A tryptophan sits among the leucines, valines and isoleucines of this binding site, with charged side chains around them. The target is an antitoxin component of a toxin-antitoxin system (TIGR02293 family) from Rhodothermales, possibly a single domain of it.

Target sequence: MATSAQPLPEAISLPSFLPAPGDGPRETIEAIRNGLPAEALSWLKERLDLTAEELAGVVHVSRRTMSRRKKKGRLKPDESERVLRLIRLYRRAAEVLGGPEEATGWLREKNFALGGETPLQFADTEPGARRVERLLGQIEHGIPT

The binder is a 78-residue minibinder that meets the site with two helices.

Starting sequence: MELSLEEVKEIVRRFASLMMSLLFERERFLEETPGEDGGEREEVIEAFKEIFRIMRYIYKVLKRMLREAKERERRRRQ

Predicted starting complex, target first:
């Protein structure tokens, strides 16, 4: 059953202004350095069903700054990296947990394994995001020998 | 009698949290027992791997149930 030829309705469709999932690290690096369009924030907020405060906390951008970014049209490189990091985590969670809605719910629930924080809160740093991704990988593939 | 979509979603979410907690306890055990691999320490590490492997099997079945529940709900909307 579940082969590479199976239907794709659970796949997360990314807008064209984001690096494609199959792109190499060079495309991702260039997207970060050039800065993502501010639409990336709106897309992420809607996709993850976040409040403005939640999004601001994870990407470390004030609500006032987010409003100003719409006028300039582009995020700073560090903001873009944090946005892409969260998108990467969200896509990984959807793969492991069975779909986009399951990933959204999980990202927003407090988790004992994360010291009582939500995965979303824990992902506001690279080490935190890496730990969550590693644990998701272990759920999917098992503990390495 | 079939479980509702919402019931299956909850089961999957709770089981994923349980698996995550087990991984955390394994990491904690490794951190709190530094030293030689072998003896009772290695026995515990291997037990974590075996329990987790069985839990992953259960989880795969639960994810299949989730996919099927989503399909039934989609068809009911038609």
């Amino acid at each position: 059953m579940a082969t590479s030829a199976q239907p794709l309705p659970e796949a997360i469709s990314l807008p064209s202004f984001l690096p494609a999932p199959g792109d190499g690290p060079r495309e991702t690096i260039e997207a970060i350095r050039n800065g993502l369009p501010a639409e990336a924030l709106s897309w992420l907020k809607e996709r993850l069903d976040l409040t403005a405060e939640e999004l601001a906390g994870v990407v470390h951008v004030s609500r006032r700054t987010m409003s100003r970014r719409k006028k300039k049209g582009r995020l700073k490189p560090d903001e873009s990296e944090r946005v892409l990091r969260l998108i990467r985590l969200y896509r990984r969670a959807a793969e492991v947990l069975g779909g986009p809605e399951e990933a959204t719910g999980w990202l927003r629930e407090k988790n004992f394994a994360l010291g009582g924080e939500t995965p979303l809160q824990f992902a506001d740093t690279e080490p935190g995001a890496r730990r969550v991704e590693r644990l998701l990988g272990q759920i999917e593939h098992g503990i390495p020998t | 009698m079939e479980l509702s979509l919402e019931e299956v979603k909850e089961i999957v979410r709770r089981f994923a949290s349980l698996m995550m907690s087990l991984l955390f306890e394994r990491e904690r055990f490794l951190e709190e027992t530094p030293g030689e691999d072998g003896g009772e320490r290695e026995e515990v590490i291997e037990a974590f791997k075996e329990i987790f492997r069985i839990m992953r099997y259960i989880y795969k079945v639960l994810k299949r149930m989730l996919r099927e529940a989503k399909e039934r709900e989609r068809r009911r909307r038609q």

All structures here are predictions, and every change in binding is computed from them rather than measured. Each candidate makes one substitution in the current lead, the best design so far, and is compared with it.

## Candidate 1: position 26

R26->W, in the binder's first helix, is predicted to weaken binding. The arginine rests against I143 in a target loop, whereas the tryptophan cannot be placed with confidence. A rigid ring may be a poor replacement for a long, flexible chain here, though that remains tentative. R26 stays.

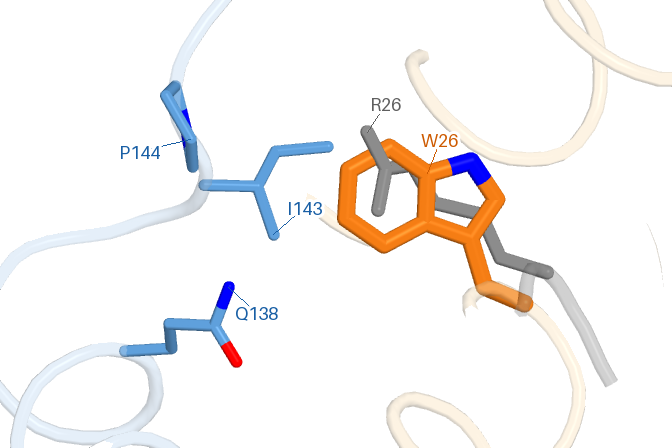
R26->W beside target Q138, I143 and P144, with the old side chain in gray, the new one in orange and the target's residues in blue. The close-ups each come from a single predicted structure, whose polar contacts are dashed; the text counts only contacts that most of the models share.

## Candidate 2: position 59

Y59->F, in the second helix, is predicted to strengthen binding greatly. The tyrosine hydrogen-bonds to the backbone of target V96 and lies against I139. Phenylalanine gives up that bond, keeps I139 and adds target L97. A buried hydroxyl must repay the cost of leaving water, so this hydrophobic patch probably suits a plain ring better. The design with F59 becomes the current lead.

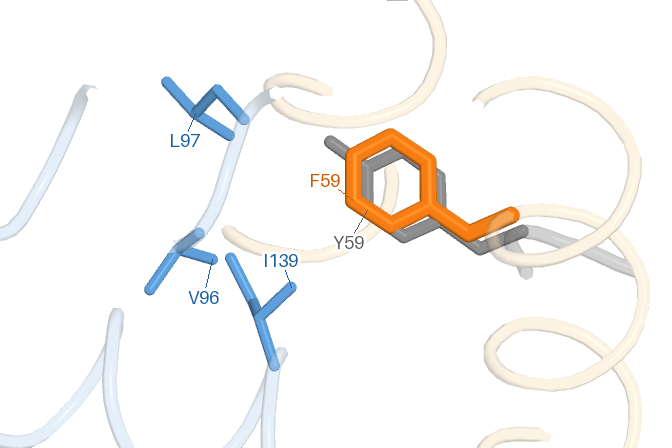
Y59->F with target V96, L97 and I139.

## Candidate 3: position 26

With R26->V, predicted affinity is lower. The short, branched valine loses target I143 and finds no lasting partner. Elsewhere, binder R13 loses its packing against target W106 and E109, while binder R56 and K63 gain packing against target I139 and L97, respectively. Those gains apparently do not cover the losses, and the substitution is dropped.

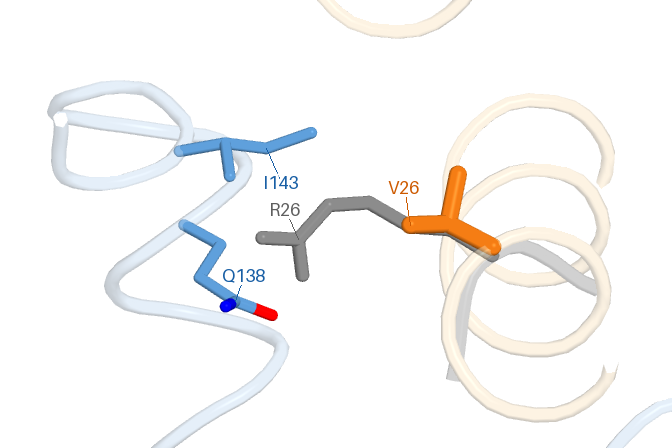
R26->V with target Q138 and I143.

## Candidate 4: position 16

A16->E, in the first helix, leaves predicted binding about the same. The alanine only grazes target L97, W106 and I139; glutamate lies against W106, the site's tryptophan, and hydrogen-bonds to it. Binder M20 also gains contacts, but binder R13 loses its packing against target G105, W106 and E109. The effects may cancel. The current lead keeps A16.

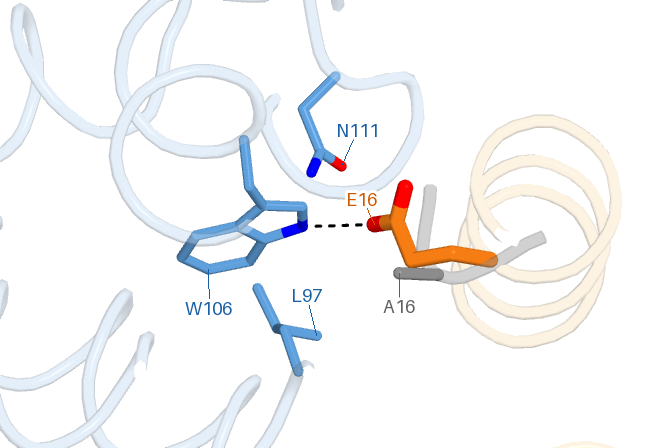
A16->E near target L97, W106 and N111.

## Candidate 5: position 23

L23->F comes out far behind in the prediction. This first-helix leucine fits among target L135, Q138 and I143. Phenylalanine keeps Q138 and reaches G142, but loses both hydrophobic partners. On the second helix, binder F52 loses target Q138 and I139, and binder R56 loses its hydrogen bond to the I139 backbone. The ring is probably too bulky for the space and displaces its neighbours. L23 is retained.

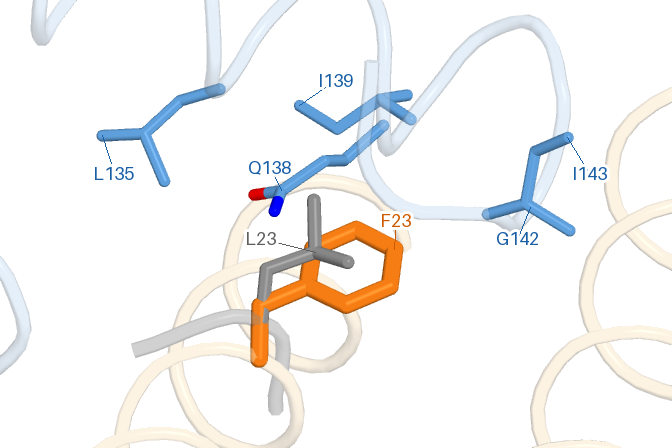
L23->F among target L135, Q138, I139, G142 and I143.

## Candidate 6: position 26

The predicted effect of R26->P is negative. The contact with target I143 disappears, and binder R13 loses packing against target E109. Proline can also distort a helix, but the simpler inference, which covers tryptophan and valine too, is that none reliably replaces arginine against I143. The current lead is unchanged.

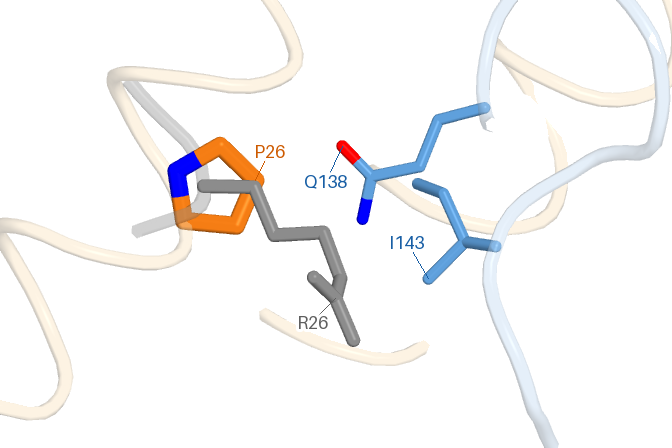
R26->P with target Q138 and I143.

## Candidate 7: position 70

K70->E, late in the second helix, is predicted to impair binding. The lysine forms salt bridges with target E10 and E102 and a hydrogen bond to the G98 backbone. Glutamate loses these and puts a negative charge near E102; binder E6 also ends up near target E101. Trading attraction for repulsion likely outweighs a new hydrogen bond from binder S17 to target E109. K70 stays.

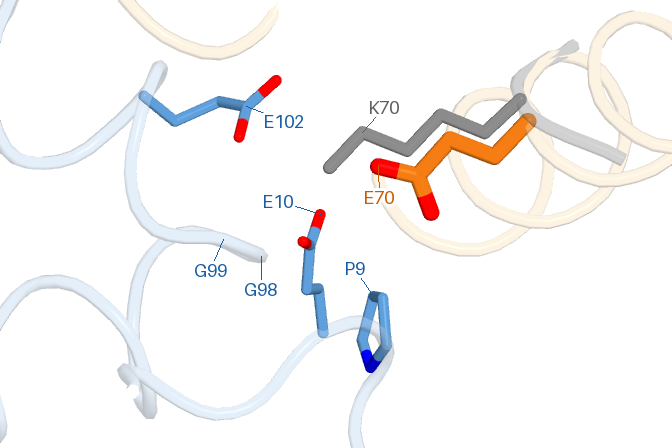
K70->E with target P9, E10, G98, G99 and E102.

## Candidate 8: position 56

Predicted affinity is lower with R56->N. From the second helix, arginine hydrogen-bonds to the backbone of target I139 and E140, near the end of a helix, and lies along H141 and G142. Asparagine still bonds to backbone, at Q138 and I139, but lacks that packing. Binder F52 also loses target Q138, and binder F59 loses target L97. Hydrogen bonding alone seems insufficient here, and R56 is kept.

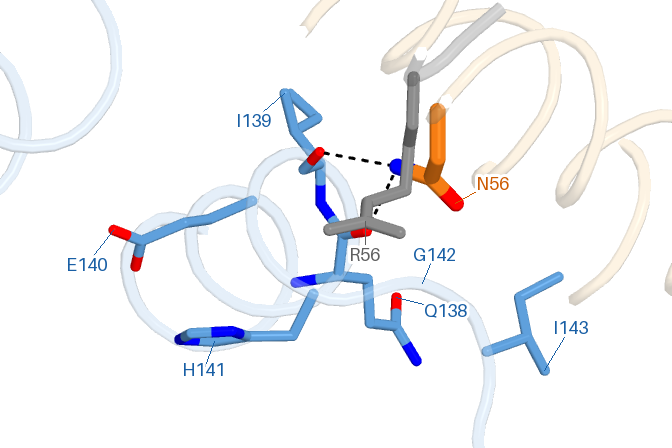
R56->N beside the target stretch from Q138 to I143.

## Candidate 9: position 21

S21->D, in the first helix, comes out level in the prediction. Serine only brushes target N111 and A113, while aspartate rests against F112 in the same loop. Binder S17 gains a hydrogen bond to target N111, and binder R13 loses contact with target W106. The exchange appears to bring no net benefit, and S21 remains.

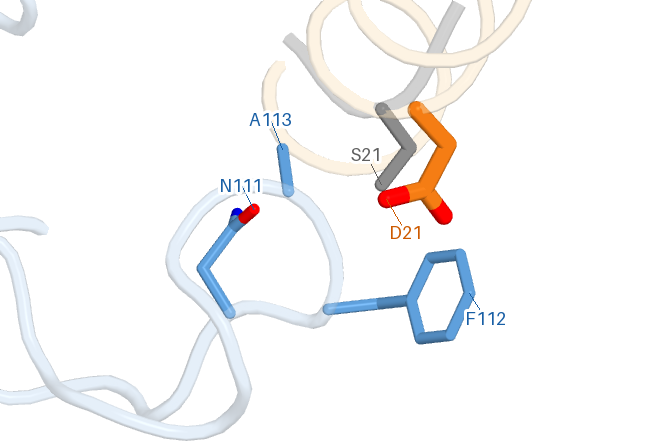
S21->D with target N111, F112 and A113.

## Candidate 10: position 56

R56->G is predicted to weaken binding. With no side chain, the position loses its hydrogen bonds to the target backbone and its packing along H141 and G142. Binder F52 also parts from target Q138 and I139. Read alongside the asparagine result, this suggests that arginine's length helps seat this part of the second helix. The substitution is not carried forward.

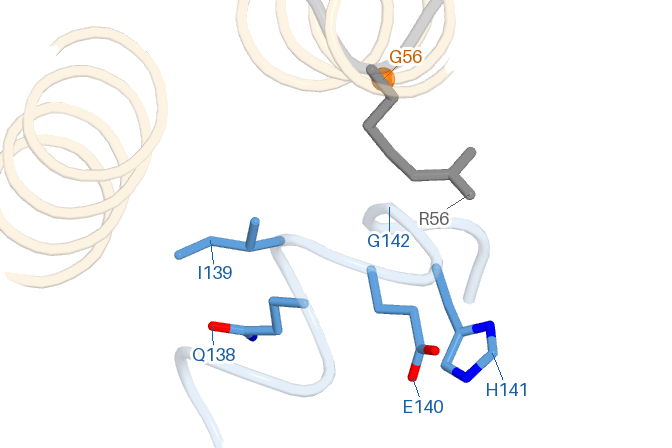
R56->G beside the target stretch from Q138 to G142.

## Candidate 11: position 48

F48->W makes little difference to predicted affinity. This second-helix phenylalanine has no consistent contact with the target, and the larger tryptophan only just reaches target I143. The position probably lies too far toward the margin for ring size to matter. The current lead keeps F48.

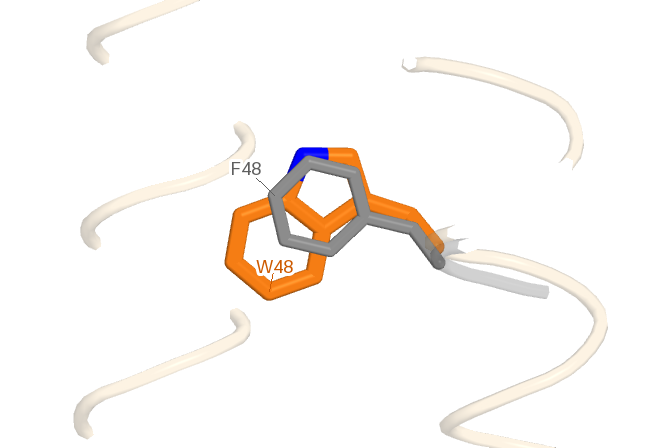
F48->W, with no target residue close enough to be drawn.

## Candidate 12: position 9

K9->R, early in the first helix, is predicted to improve binding. Lysine forms a salt bridge with target E101. Arginine lies against both E101 and E102 and moves the salt bridge to E102. Its longer reach and broad charged group may suit this acidic pair better. Elsewhere, binder M20 gains target N111 and binder F24 loses target R131. R9 joins F59 in the current lead.

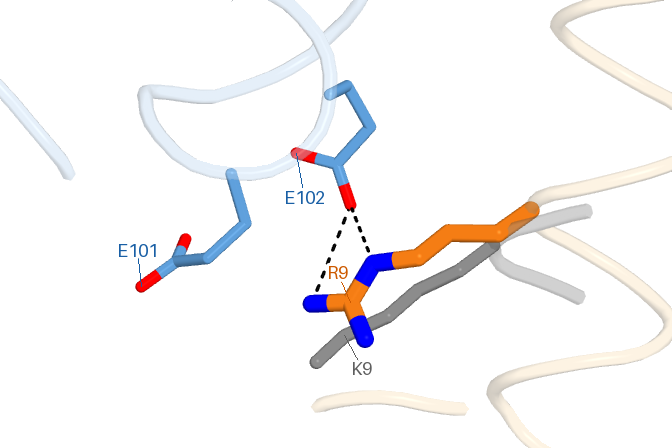
K9->R with target E101 and E102.

## Candidate 13: position 9

R9->H comes out behind in the prediction. Histidine touches target E102 and hydrogen-bonds to it, but the salt bridge and the contact with E101 are gone, as is binder M20's contact with target N111. Shorter than arginine and mostly uncharged at neutral pH, histidine likely offers these glutamates less. R9 stays.

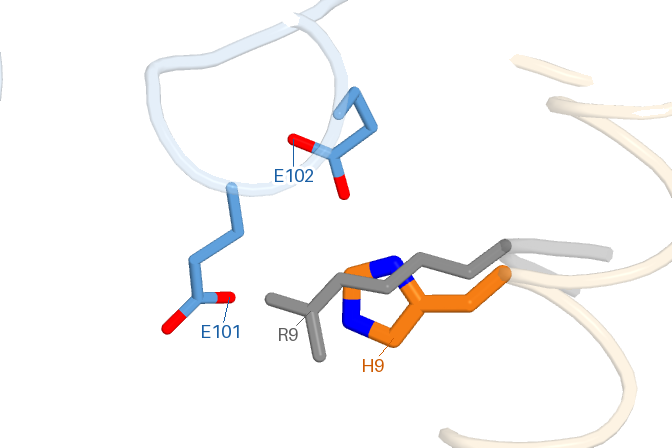
R9->H with target E101 and E102.

## Candidate 14: position 20

With M20->F, in the first helix, predicted affinity is higher. Methionine spreads across target W106, N111, A113, L114, L135 and I139. Phenylalanine keeps W106, L114 and L135 and newly reaches V132, suggesting that a rigid ring fills this hydrophobic pocket better. Neighbours may contribute too: binder S17 now hydrogen-bonds to target W106, and binder S21 bonds to target N111 and touches F112. F20 enters the current lead.

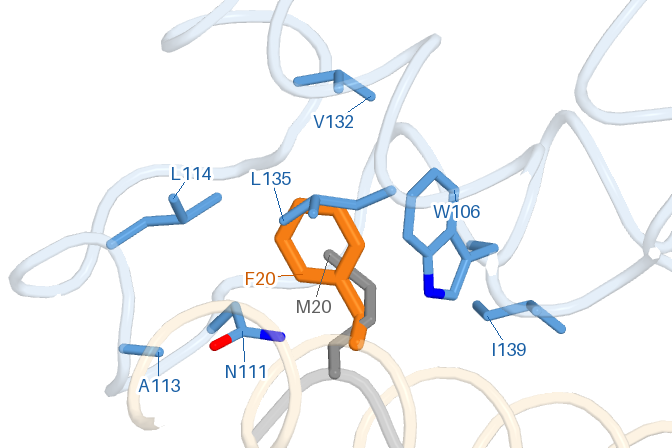
M20->F among target W106, N111, A113, L114, V132, L135 and I139.

## Candidate 15: position 17

The predicted effect of S17->Q is roughly neutral. The first-helix serine hydrogen-bonds to target W106. The longer glutamine instead lies against target E109 and bonds to the K110 backbone. One polar interaction seems to stand in for another, and S17 is retained.

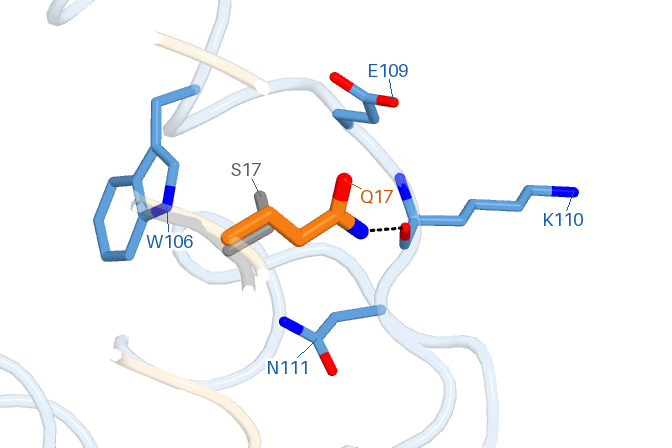
S17->Q with target W106, E109, K110 and N111.

## Candidate 16: position 24

F24->M leaves predicted affinity essentially unchanged. From the first helix, phenylalanine covers target A113, L114, F122, R131 and L135. Methionine reaches all of these but F122, which suggests that hydrophobic bulk matters more here than an aromatic ring. The current lead keeps F24.

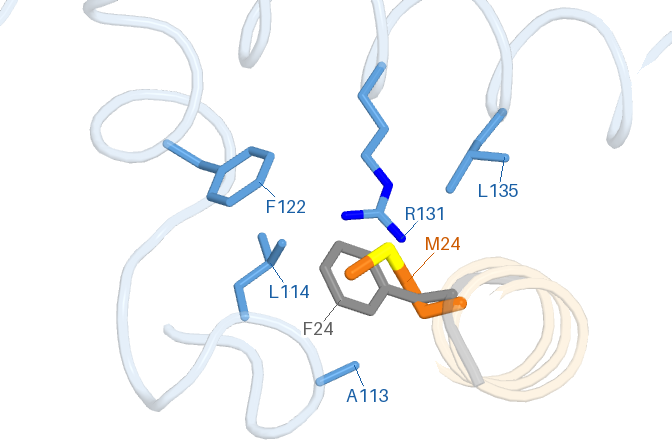
F24->M among target A113, L114, F122, R131 and L135.

## Candidate 17: position 13

R13->K comes out about even in the prediction. At this first-helix position, both side chains lie against target G105, W106 and E109 and form a salt bridge with E109, so either long cation appears to serve. Binder K70 loses its salt bridge to target E10, with no evident net cost. R13 stays.

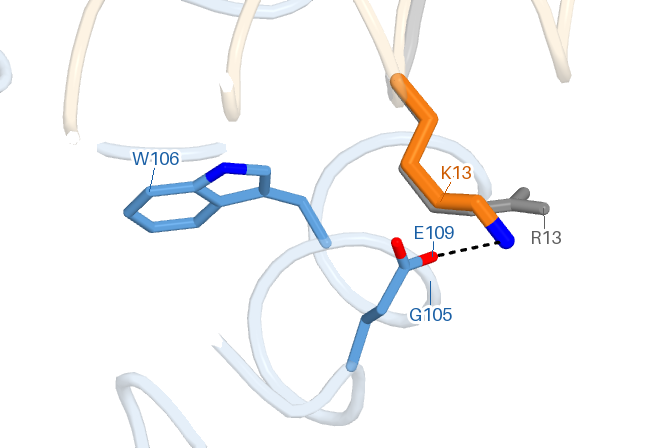
R13->K with target G105, W106 and E109.

## The resulting design

The best design overall is candidate 14, which carries Y59->F, K9->R and M20->F. It comes out far ahead of the start in the prediction, and its interface is modelled with confidence.

Final sequence: MELSLEEVREIVRRFASLMFSLLFERERFLEETPGEDGGEREEVIEAFKEIFRIMRYIFKVLKRMLREAKERERRRRQ

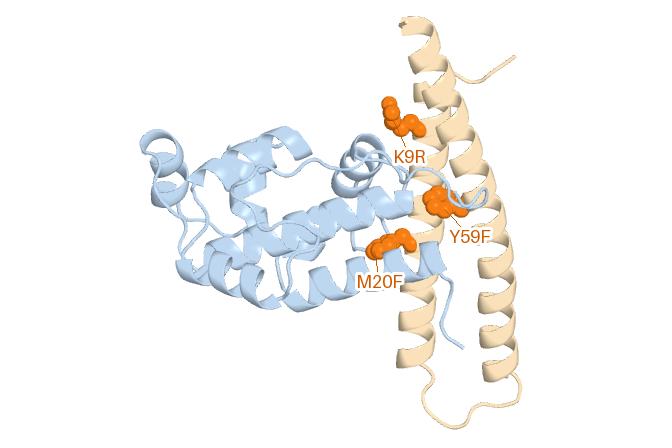
The whole final complex, with the target in pale blue, the binder in pale orange and the side chains that differ from the start as orange spheres.

## What this target wants

The predictions favor a closely fitted hydrophobic centre. Binder F20 sits against target W106, L114, V132 and L135, and binder F59 offers a ring without a hydroxyl to target L97 and I139. Larger is not always better: binder position 23 strongly favors leucine over phenylalanine, while position 24 accepts phenylalanine or methionine.

Around that centre, they favor long, positively charged side chains. Binder R9 and K70 face target E101, E102 and E10, and arginine or lysine at binder position 13 pairs with target E109. Binder R56 bonds to the target backbone at I139 and E140, and binder R26 rests on target I143. The substitutions tried at binder positions 16, 17, 21 and 48 make little predicted difference.

The predictions argue against a bulky ring at binder position 23, a hydroxyl on the ring at 59, a negative charge at 70, histidine at 9, a short or absent side chain at 56, and tryptophan, valine or proline at 26.